The binder covers a patch near the C-terminal end of a glutaredoxin domain-containing protein, where a helix lies beside short strands and loops. The patch mixes hydrophobic side chains with polar and charged ones.

Target sequence: MKVEIYGKENCPHCKNAVQLCEMRGLEYYYYDVSDQETGMELITELTNRIGTRPKSVPQIFIDNQHVGGYTQFHCALDAARNM

Starting binder, a helical minibinder of 94 residues: SSKSIAELLLEVKNAFKENGVDPGKDHDESVELLKKLVDKLDKRFFAAFFAIVLANIKSKKDKKEFYEKVKKLFEEKGIDTSFLEKFYEKFINQ

Predicted structure:
């Protein structure tokens, strides 16, 4: 299972998503869309991946499948764990 | 023999696409889609379905309305609602 998190600075839900990955021992990658060198390319990539301009962060993927934000990510992980 | 959560998410997304249903715009259409899929229902498929719908619903009020409609569907089908009620408390009623 590979998790990808598009997030930014000063984003509590982004921090919660990273924390959840670390607590569960998940392989994850964090992409900072506010980074001045790479942020515009990351937003372009994210827009292409979800098919629309993102309205919020975090945007989270599990094995290339877009899940949504933190609540949706937590929901999907709990289903995988508890079933 | 069980599918990964990513495979389930893809299946749910494809079901919405193939039926022309926007999970964010019409809760009745999302419930009708779930009704068509209820015979294949397992908890993991249902969780993936809920995650997709919740990703597209902005307000807590609308999330609660979706939950209430799904609960009525489970009651009509004679499906135990205890799992759904625990899911509501954990992921919607925060």
């Amino acid at each position: 299972m590979k998790v990808e998190i598009y997030g930014k600075e000063n984003c509590p839900h982004c921090k919660n998503a990273v924390q959840l990955c670390e607590m569960r021992g998940l392989e994850y990658y964090y992409y900072d869309v506010s980074d001045q060198e790479t942020g515009m390319e990351l937003i372009t990539e994210l827009t292409n991946r979800i098919g629309t301009r993102p309205k919020s962060v975090p945007q989270i993927f599990i094995d290339n499948q877009h899940v949504g934000g933190y609540t949706q990510f937590h929901c999907a992980l709990d289903a995988a764990r508890n079933m | 023999s069980s599918k990964s959560i990513a495979e389930l998410l893809l299946e749910v997304k494809n079901a919405f696409k193939e039926n022309g249903v926007d999970p964010g715009k019409d809760h009745d259409e999302s419930v009708e889609l779930l009704k068509k899929l209820v015979d294949k229902l397992d908890k993991r498929f249902f969780a993936a379905f809920f995650a997709i719908v919740l990703a597209n619903i902005k307000s807590k009020k609308d999330k609660k309305e979706f939950y209430e409609k799904v609960k009525k569907l489970f009651e009509e089908k004679g499906i135990d609602t205890s799992f759904l009620e625990k899911f509501y408390e954990k992921f919607i009623n925060q």

The target helix presents Thr71, Gln72, His74, Cys75, Ala76, Asp78, Ala79 and Ala80. The strands contribute Ile62, Gln65, His66 and Val67, and the loops Met1, Asp63, Asn82 and Met83. All structures and binding effects here are computed, not measured.

Each candidate carries one or more swaps made in the parent, the best design so far. The first parent is the starting binder, which cannot be placed reliably on the target.

## Candidate 1

Is the A55L/F91Y variant predicted to outperform the parent at binding?

Result: No, they are predicted to perform alike. The swaps add bulk to binder helix 3 and a hydroxyl to helix 5, but the placement stays too uncertain to assign contacts. Neither is kept.

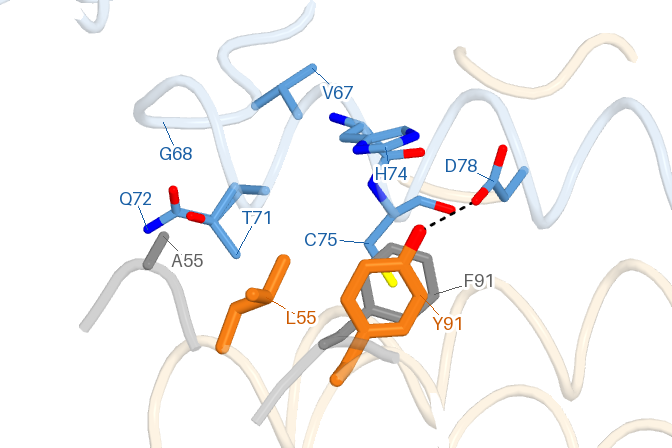
A55L/F91Y, with old side chains in gray, new ones in orange, and target residues including Val67, Gln72 and Cys75 in blue. Here and below, any dashes link polar atoms that lie close in one sampled model; some don't hold up in repeat predictions, and the text doesn't count them.

## Candidate 2

Is L9I expected to make this design a better binder?

Result: No, predicted binding is about the same. Isoleucine changes the branching of a hydrophobic side chain in binder helix 1 without settling the binder on the target. The parent stays.

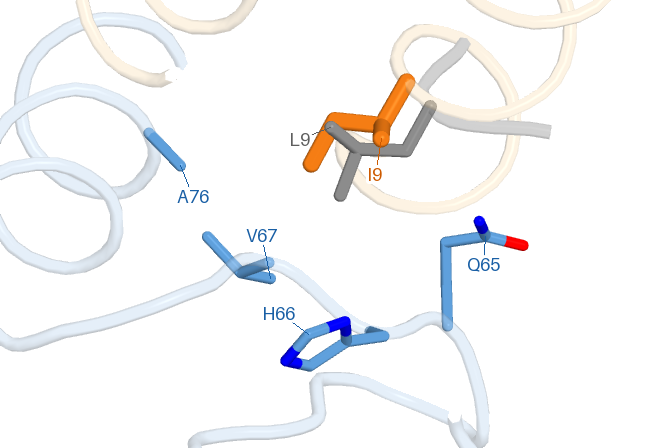
L9I beside target Gln65, His66, Val67 and Ala76.

## Candidate 3

Is K13H a neutral change as far as modelled binding goes?

Result: No, it is predicted to be detrimental. A long, positive side chain in binder helix 1 becomes a shorter, mostly uncharged ring. Neither design has dependable contacts to explain the loss, and the swap is dropped.

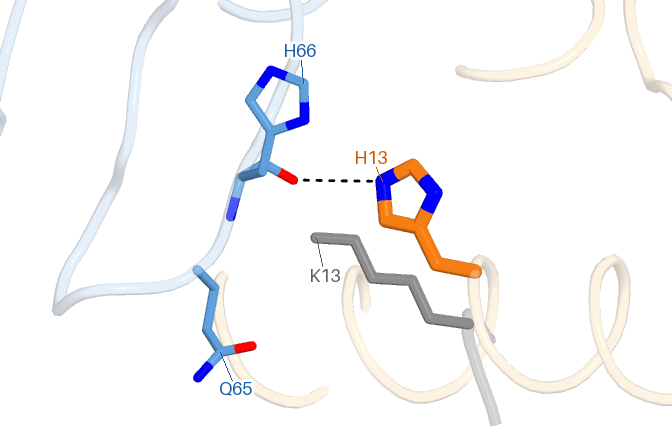
K13H beside target Gln65 and His66.

## Candidate 4

Is L10K/A55G favourable or unfavourable for predicted binding?

Result: Favourable, and the modelled binder now takes a defined position. Its Lys10, in helix 1, rests against target Gln65, while Gly55, in helix 3, grazes target Gln72. Lysine may suit a polar neighbour better than leucine does, and glycine may allow a closer approach, but their effects cannot be separated. This candidate becomes the parent.

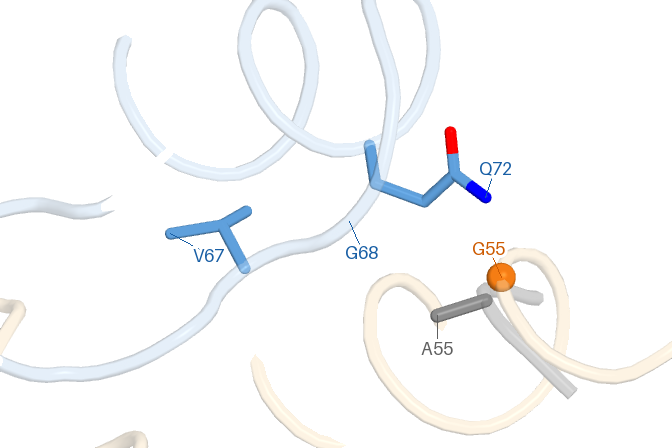
A55G beside target Val67, Gly68 and Gln72.

## Candidate 5

Does R44M leave predicted binding intact?

Result: No, it is expected to impair binding. Arg44, in binder helix 3, lies against target Met83 in the parent; with methionine, the binder's placement becomes uncertain again. Arginine may fit because it offers both a carbon stem for packing and a charged tip for water. Arg44 stays.

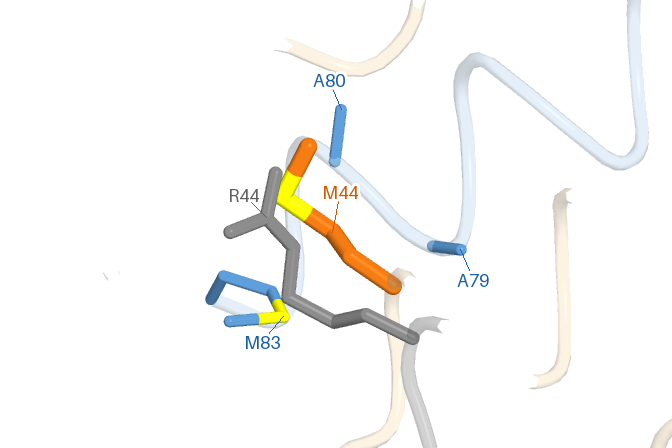
R44M beside target Ala79, Ala80 and Met83.

## Candidate 6

Does the A51V variant outperform the parent in computed binding?

Result: Yes, it is predicted to outperform. Ala51, in binder helix 3, meets only target Cys75, whereas valine also reaches Gln72, probably filling spare room with its added methyl groups. Binder Lys90 gains contact with target Cys75, and binder Phe91 trades target His74 for Gln72. The gain comes despite binder Lys58 approaching the like-charged target Lys55. A51V is carried forward.

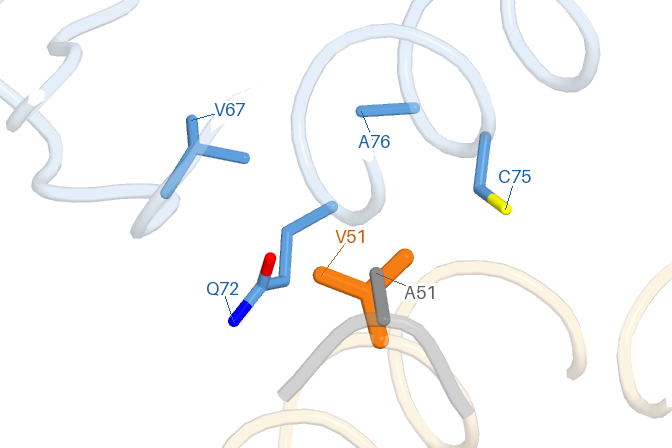
A51V beside target Val67, Gln72, Cys75 and Ala76.

## Candidate 7

Is L9I/K90R predicted to make the parent a better binder?

Result: Yes, a far better one in the model. Binder Leu9 only brushes target Val67, while Ile9 sits against both Val67 and Gln65. In binder helix 5, Arg90 keeps lysine's contact with target Cys75 and salt bridge to Asp78, and adds packing and a hydrogen bond to His74. Binder Lys86 also pairs with target Asp78, and binder Lys58 no longer lies near target Lys55, although binder Ala47 and Phe91 lose some packing.

Arginine's broad guanidinium group can serve several partners, a plausible source of the gain. However, L9I alone was neutral only in a binder with no settled position, so it may contribute here. Both swaps are kept.

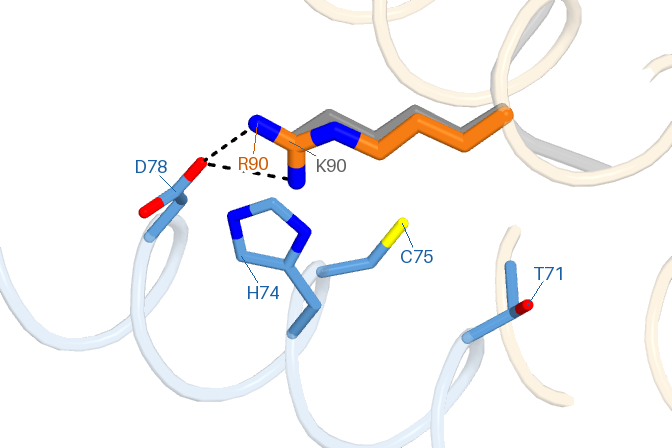
K90R beside target Thr71, His74, Cys75 and Asp78.

## Candidate 8

Is A48M/F83K a neutral change for predicted binding?

Result: Yes, it is computed to be about neutral. Ala48, in binder helix 3, has no consistent partner, while Met48 reaches target Ala76 and Ala79. In helix 5, binder Phe83 leans on target Met83, but lysine only skims target Asp78 and Ala79. Packing gained may offset packing lost. The parent stays.

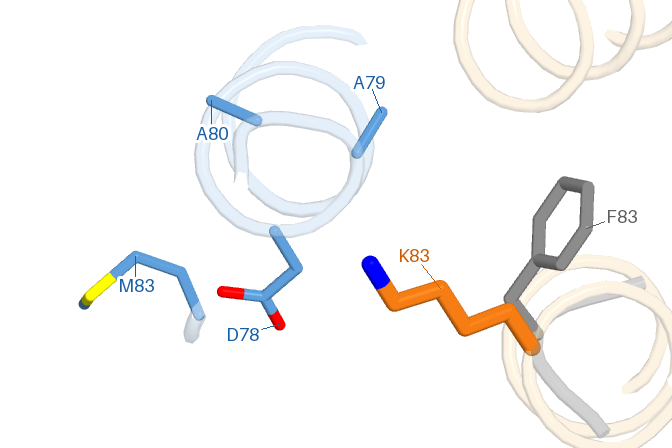
F83K beside target Asp78, Ala79, Ala80 and Met83.

## Candidate 9

Is A47L/F87Y favourable or unfavourable for modelled binding?

Result: Unfavourable, by prediction. Binder Ala47, in helix 3, touches target Met83, whereas leucine meets Ala79. Binder Tyr87, in helix 5, keeps phenylalanine's contacts with target Cys75 and Asp78. Binder Lys43 and Phe83 lose target Met83, and binder Lys86 loses its salt bridge, which together may explain the decline. Neither swap is kept.

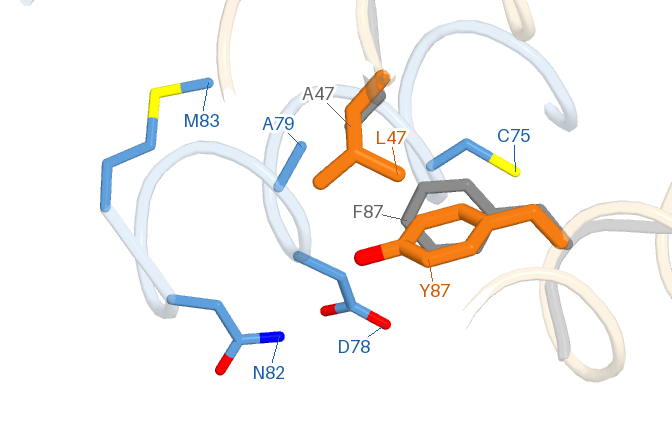
A47L/F87Y beside target Cys75, Asp78, Ala79 and Met83.

## Candidate 10

Does A47L alone leave predicted binding intact?

Result: No, it is expected to impair binding severely. Leucine again exchanges target Met83 for Ala79, and binder Phe83 also loses Met83. New packing by binder Phe87 and Phe91 does not compensate. Leucine seems too bulky to let target Met83 settle against the binder. Since the previous candidate suffers less, F87Y may soften the damage. Ala47 stays.

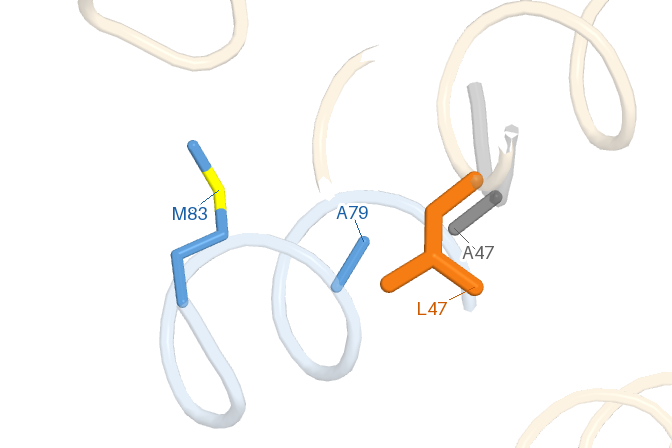
A47L beside target Ala79 and Met83.

## Candidate 11

Is the F83K/F87Y variant predicted to outperform the parent at binding?

Result: No, it is predicted to underperform. Binder position 83 gives up target Met83 for a glancing contact with Asn82, and binder Tyr87 holds target Cys75 but loses Asp78. Binder Lys58 again nears target Lys55. Thinner packing along binder helix 5 is a likely cause, though neither swap is isolated. The parent stays.

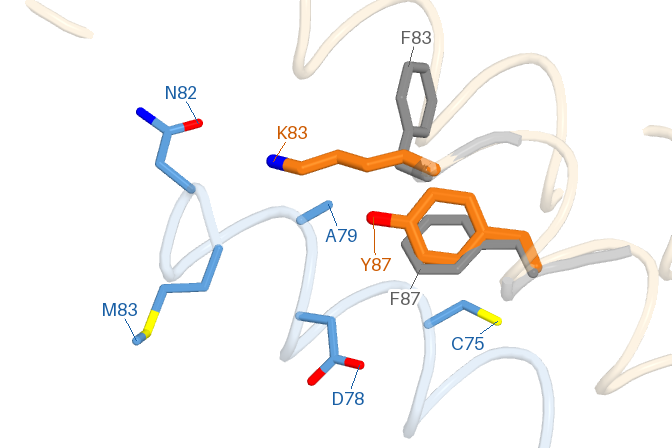
F83K/F87Y beside target Cys75, Asp78, Asn82 and Met83.

## Candidate 12

Is F83K/R90A expected to make the parent a better binder?

Result: No, a far worse one in the model, and the binder shifts on the target. Its Ala90 touches target Cys75 and hydrogen-bonds through its own backbone to target Gln72, but arginine's links to His74 and Asp78 are gone. Binder Lys83 retains target Met83 and hydrogen-bonds to the backbone of Asn82. Other candidates with F83K lose less, which suggests, without proving, that removing Arg90 is costly. Both swaps are dropped.

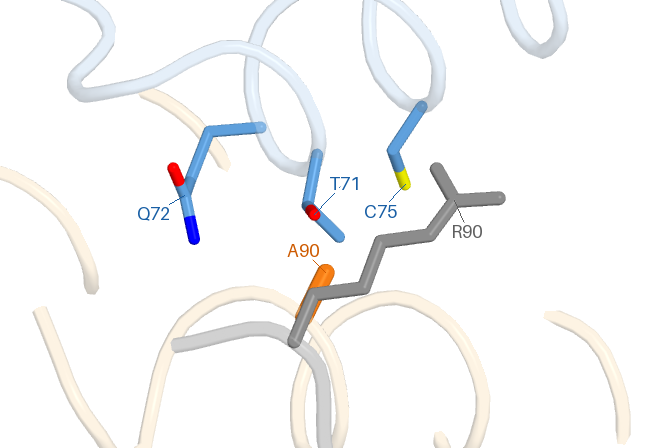
R90A beside target Thr71, Gln72 and Cys75, with the old binder laid onto the new pose.

## Candidate 13

Is I5V a neutral change as far as computed binding goes?

Result: No, it is predicted to be detrimental. At this position in binder helix 1, both side chains contact target Ile62, Ala76 and Ala80, and binder Leu8, Arg44 and Ala47 even gain contacts. These changes do not explain the loss; perhaps valine, one carbon smaller, fills the hydrophobic patch less well. Ile5 stays.

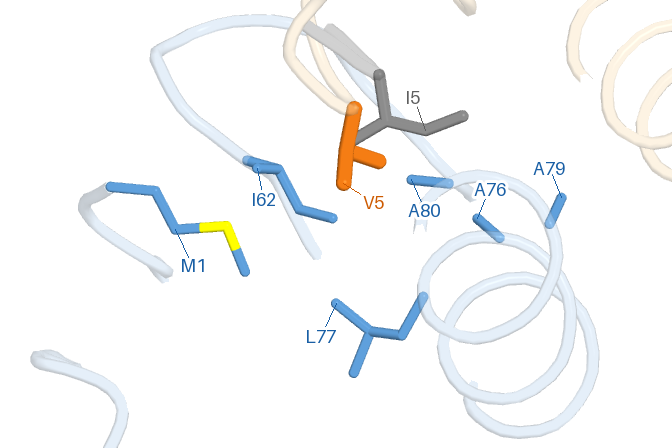
I5V beside target Met1, Ile62, Ala76 and Ala80.

## Candidate 14

Is V51I/F91I favourable or unfavourable for predicted binding?

Result: Strongly unfavourable in the model. Binder Ile51 adds target Ala76 to valine's partners. Binder Phe91, in helix 5, covers target Thr71 and Gln72, but isoleucine scarcely reaches Thr71 and Cys75. Binder Arg90 loses its hydrogen bond, Lys86 its salt bridge, and Ile5 its contact with target Ile62. Crowding at position 51, loss of the aromatic ring, or both could be responsible. The parent stays.

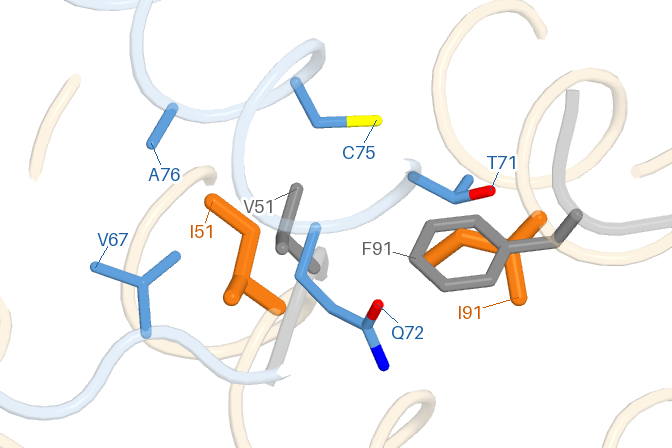
V51I/F91I beside target Thr71, Gln72, Cys75 and Ala76.

## Candidate 15

Does N56A leave modelled binding intact?

Result: No, it greatly impairs predicted binding. Neither side chain at this position in binder helix 3 makes lasting contact with the target, and the only change is that binder Phe91 gains target Cys75. The contacts do not explain the result, although Asn56 might support the binder's own shape. It stays.

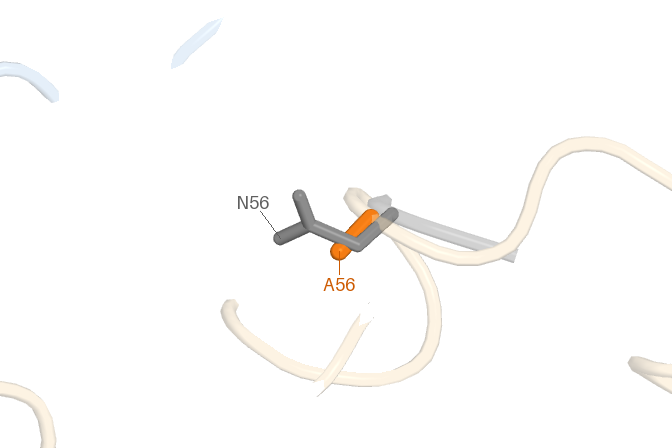
N56A, with no target residue close enough to be drawn.

## Candidate 16

Does the K13E variant outperform the parent in predicted binding?

Result: No, they are expected to perform alike. Binder Lys13 hydrogen-bonds to the backbone of target His66, while glutamate bonds to target Gln65 instead. Binder Gln94 loses its packing against target Thr71. One polar link appears to substitute for another despite the reversed charge. The parent stays.

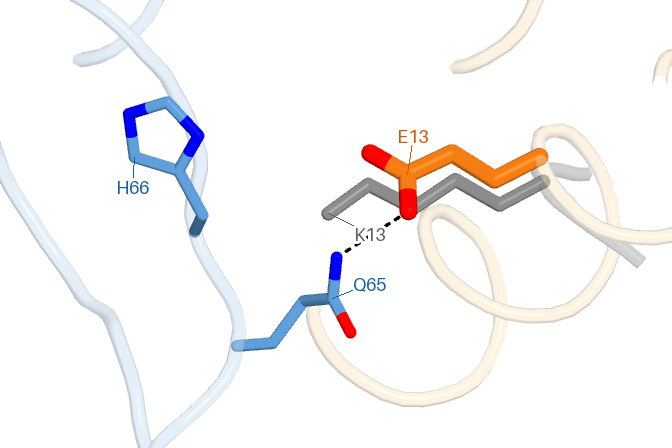
K13E beside target Gln65 and His66.

## Candidate 17

Is I9H/F91L predicted to make the parent a better binder?

Result: No, it is predicted to be far worse, and its position on the target is no longer reliable. In the parent, Ile9 rests on target Gln65 and Val67, and Phe91 on target Thr71 and Gln72. A polar histidine and a smaller, non-aromatic leucine could each weaken that packing, but their shares are unknown. Neither is kept.

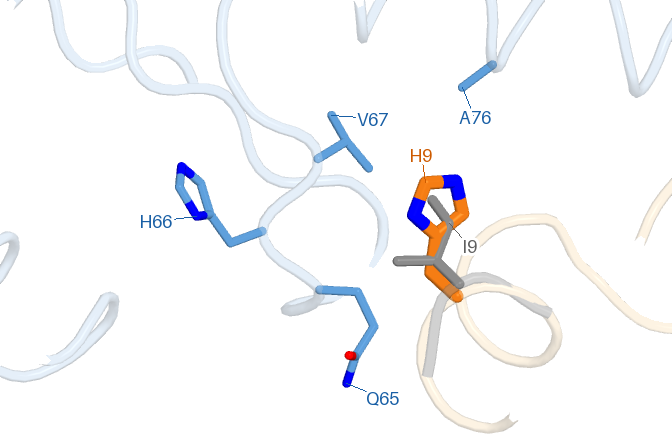
I9H beside target Gln65, His66, Val67 and Ala76.

## What the target wants

The best design overall is candidate 7, which carries L9I/L10K/A51V/A55G/K90R and is predicted to bind far better than the start, with a confidently modelled interface.

Final sequence: SSKSIAELIKEVKNAFKENGVDPGKDHDESVELLKKLVDKLDKRFFAAFFVIVLGNIKSKKDKKEFYEKVKKLFEEKGIDTSFLEKFYERFINQ

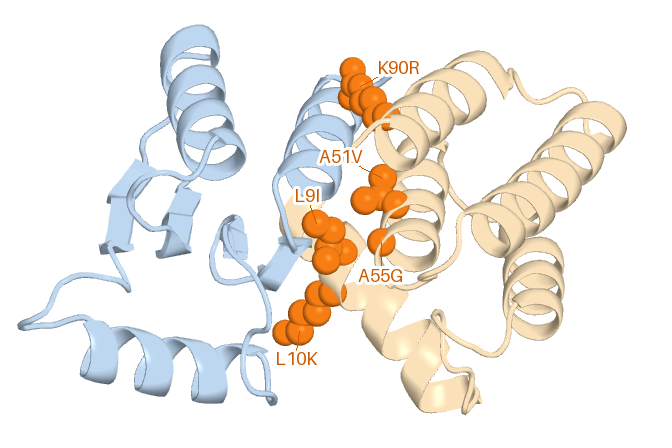
The final complex, with the target in pale blue, the binder in pale orange, and side chains that differ from the start as orange spheres.

In binder helix 1, the predictions favour hydrophobic packing: Ile5 against target Ile62, Ala76 and Ala80, and Ile9 against target Gln65 and Val67. Binder Lys10 also lies on Gln65, and position 13 accepts a flexible hydrogen-bonding residue, lysine or glutamate.

In binder helix 3, they favour closely matched sizes: a small Ala47 at target Met83, and valine over alanine at position 51, facing target Gln72 and Cys75. Binder Arg44 and Asn56 are worth retaining, as is Gly55, although its benefit is seen only together with Lys10.

In binder helix 5, they favour aromatic rings beside positive charges. Phe83, Phe87 and Phe91 cover the target from Met83 to Thr71, while binder Lys86 and Arg90 pair with target Asp78, and the arginine also bonds to target His74.

The predictions argue against shortening binder Ile5, placing leucine at 47, methionine at 44 or alanine at 56, and, in the starting binder at least, histidine at 13. Paired swaps that remove Arg90 or the aromatic ring at 91 fare especially badly. Added contacts alone do not ensure better predicted binding, particularly when existing packing and polar links are lost in exchange.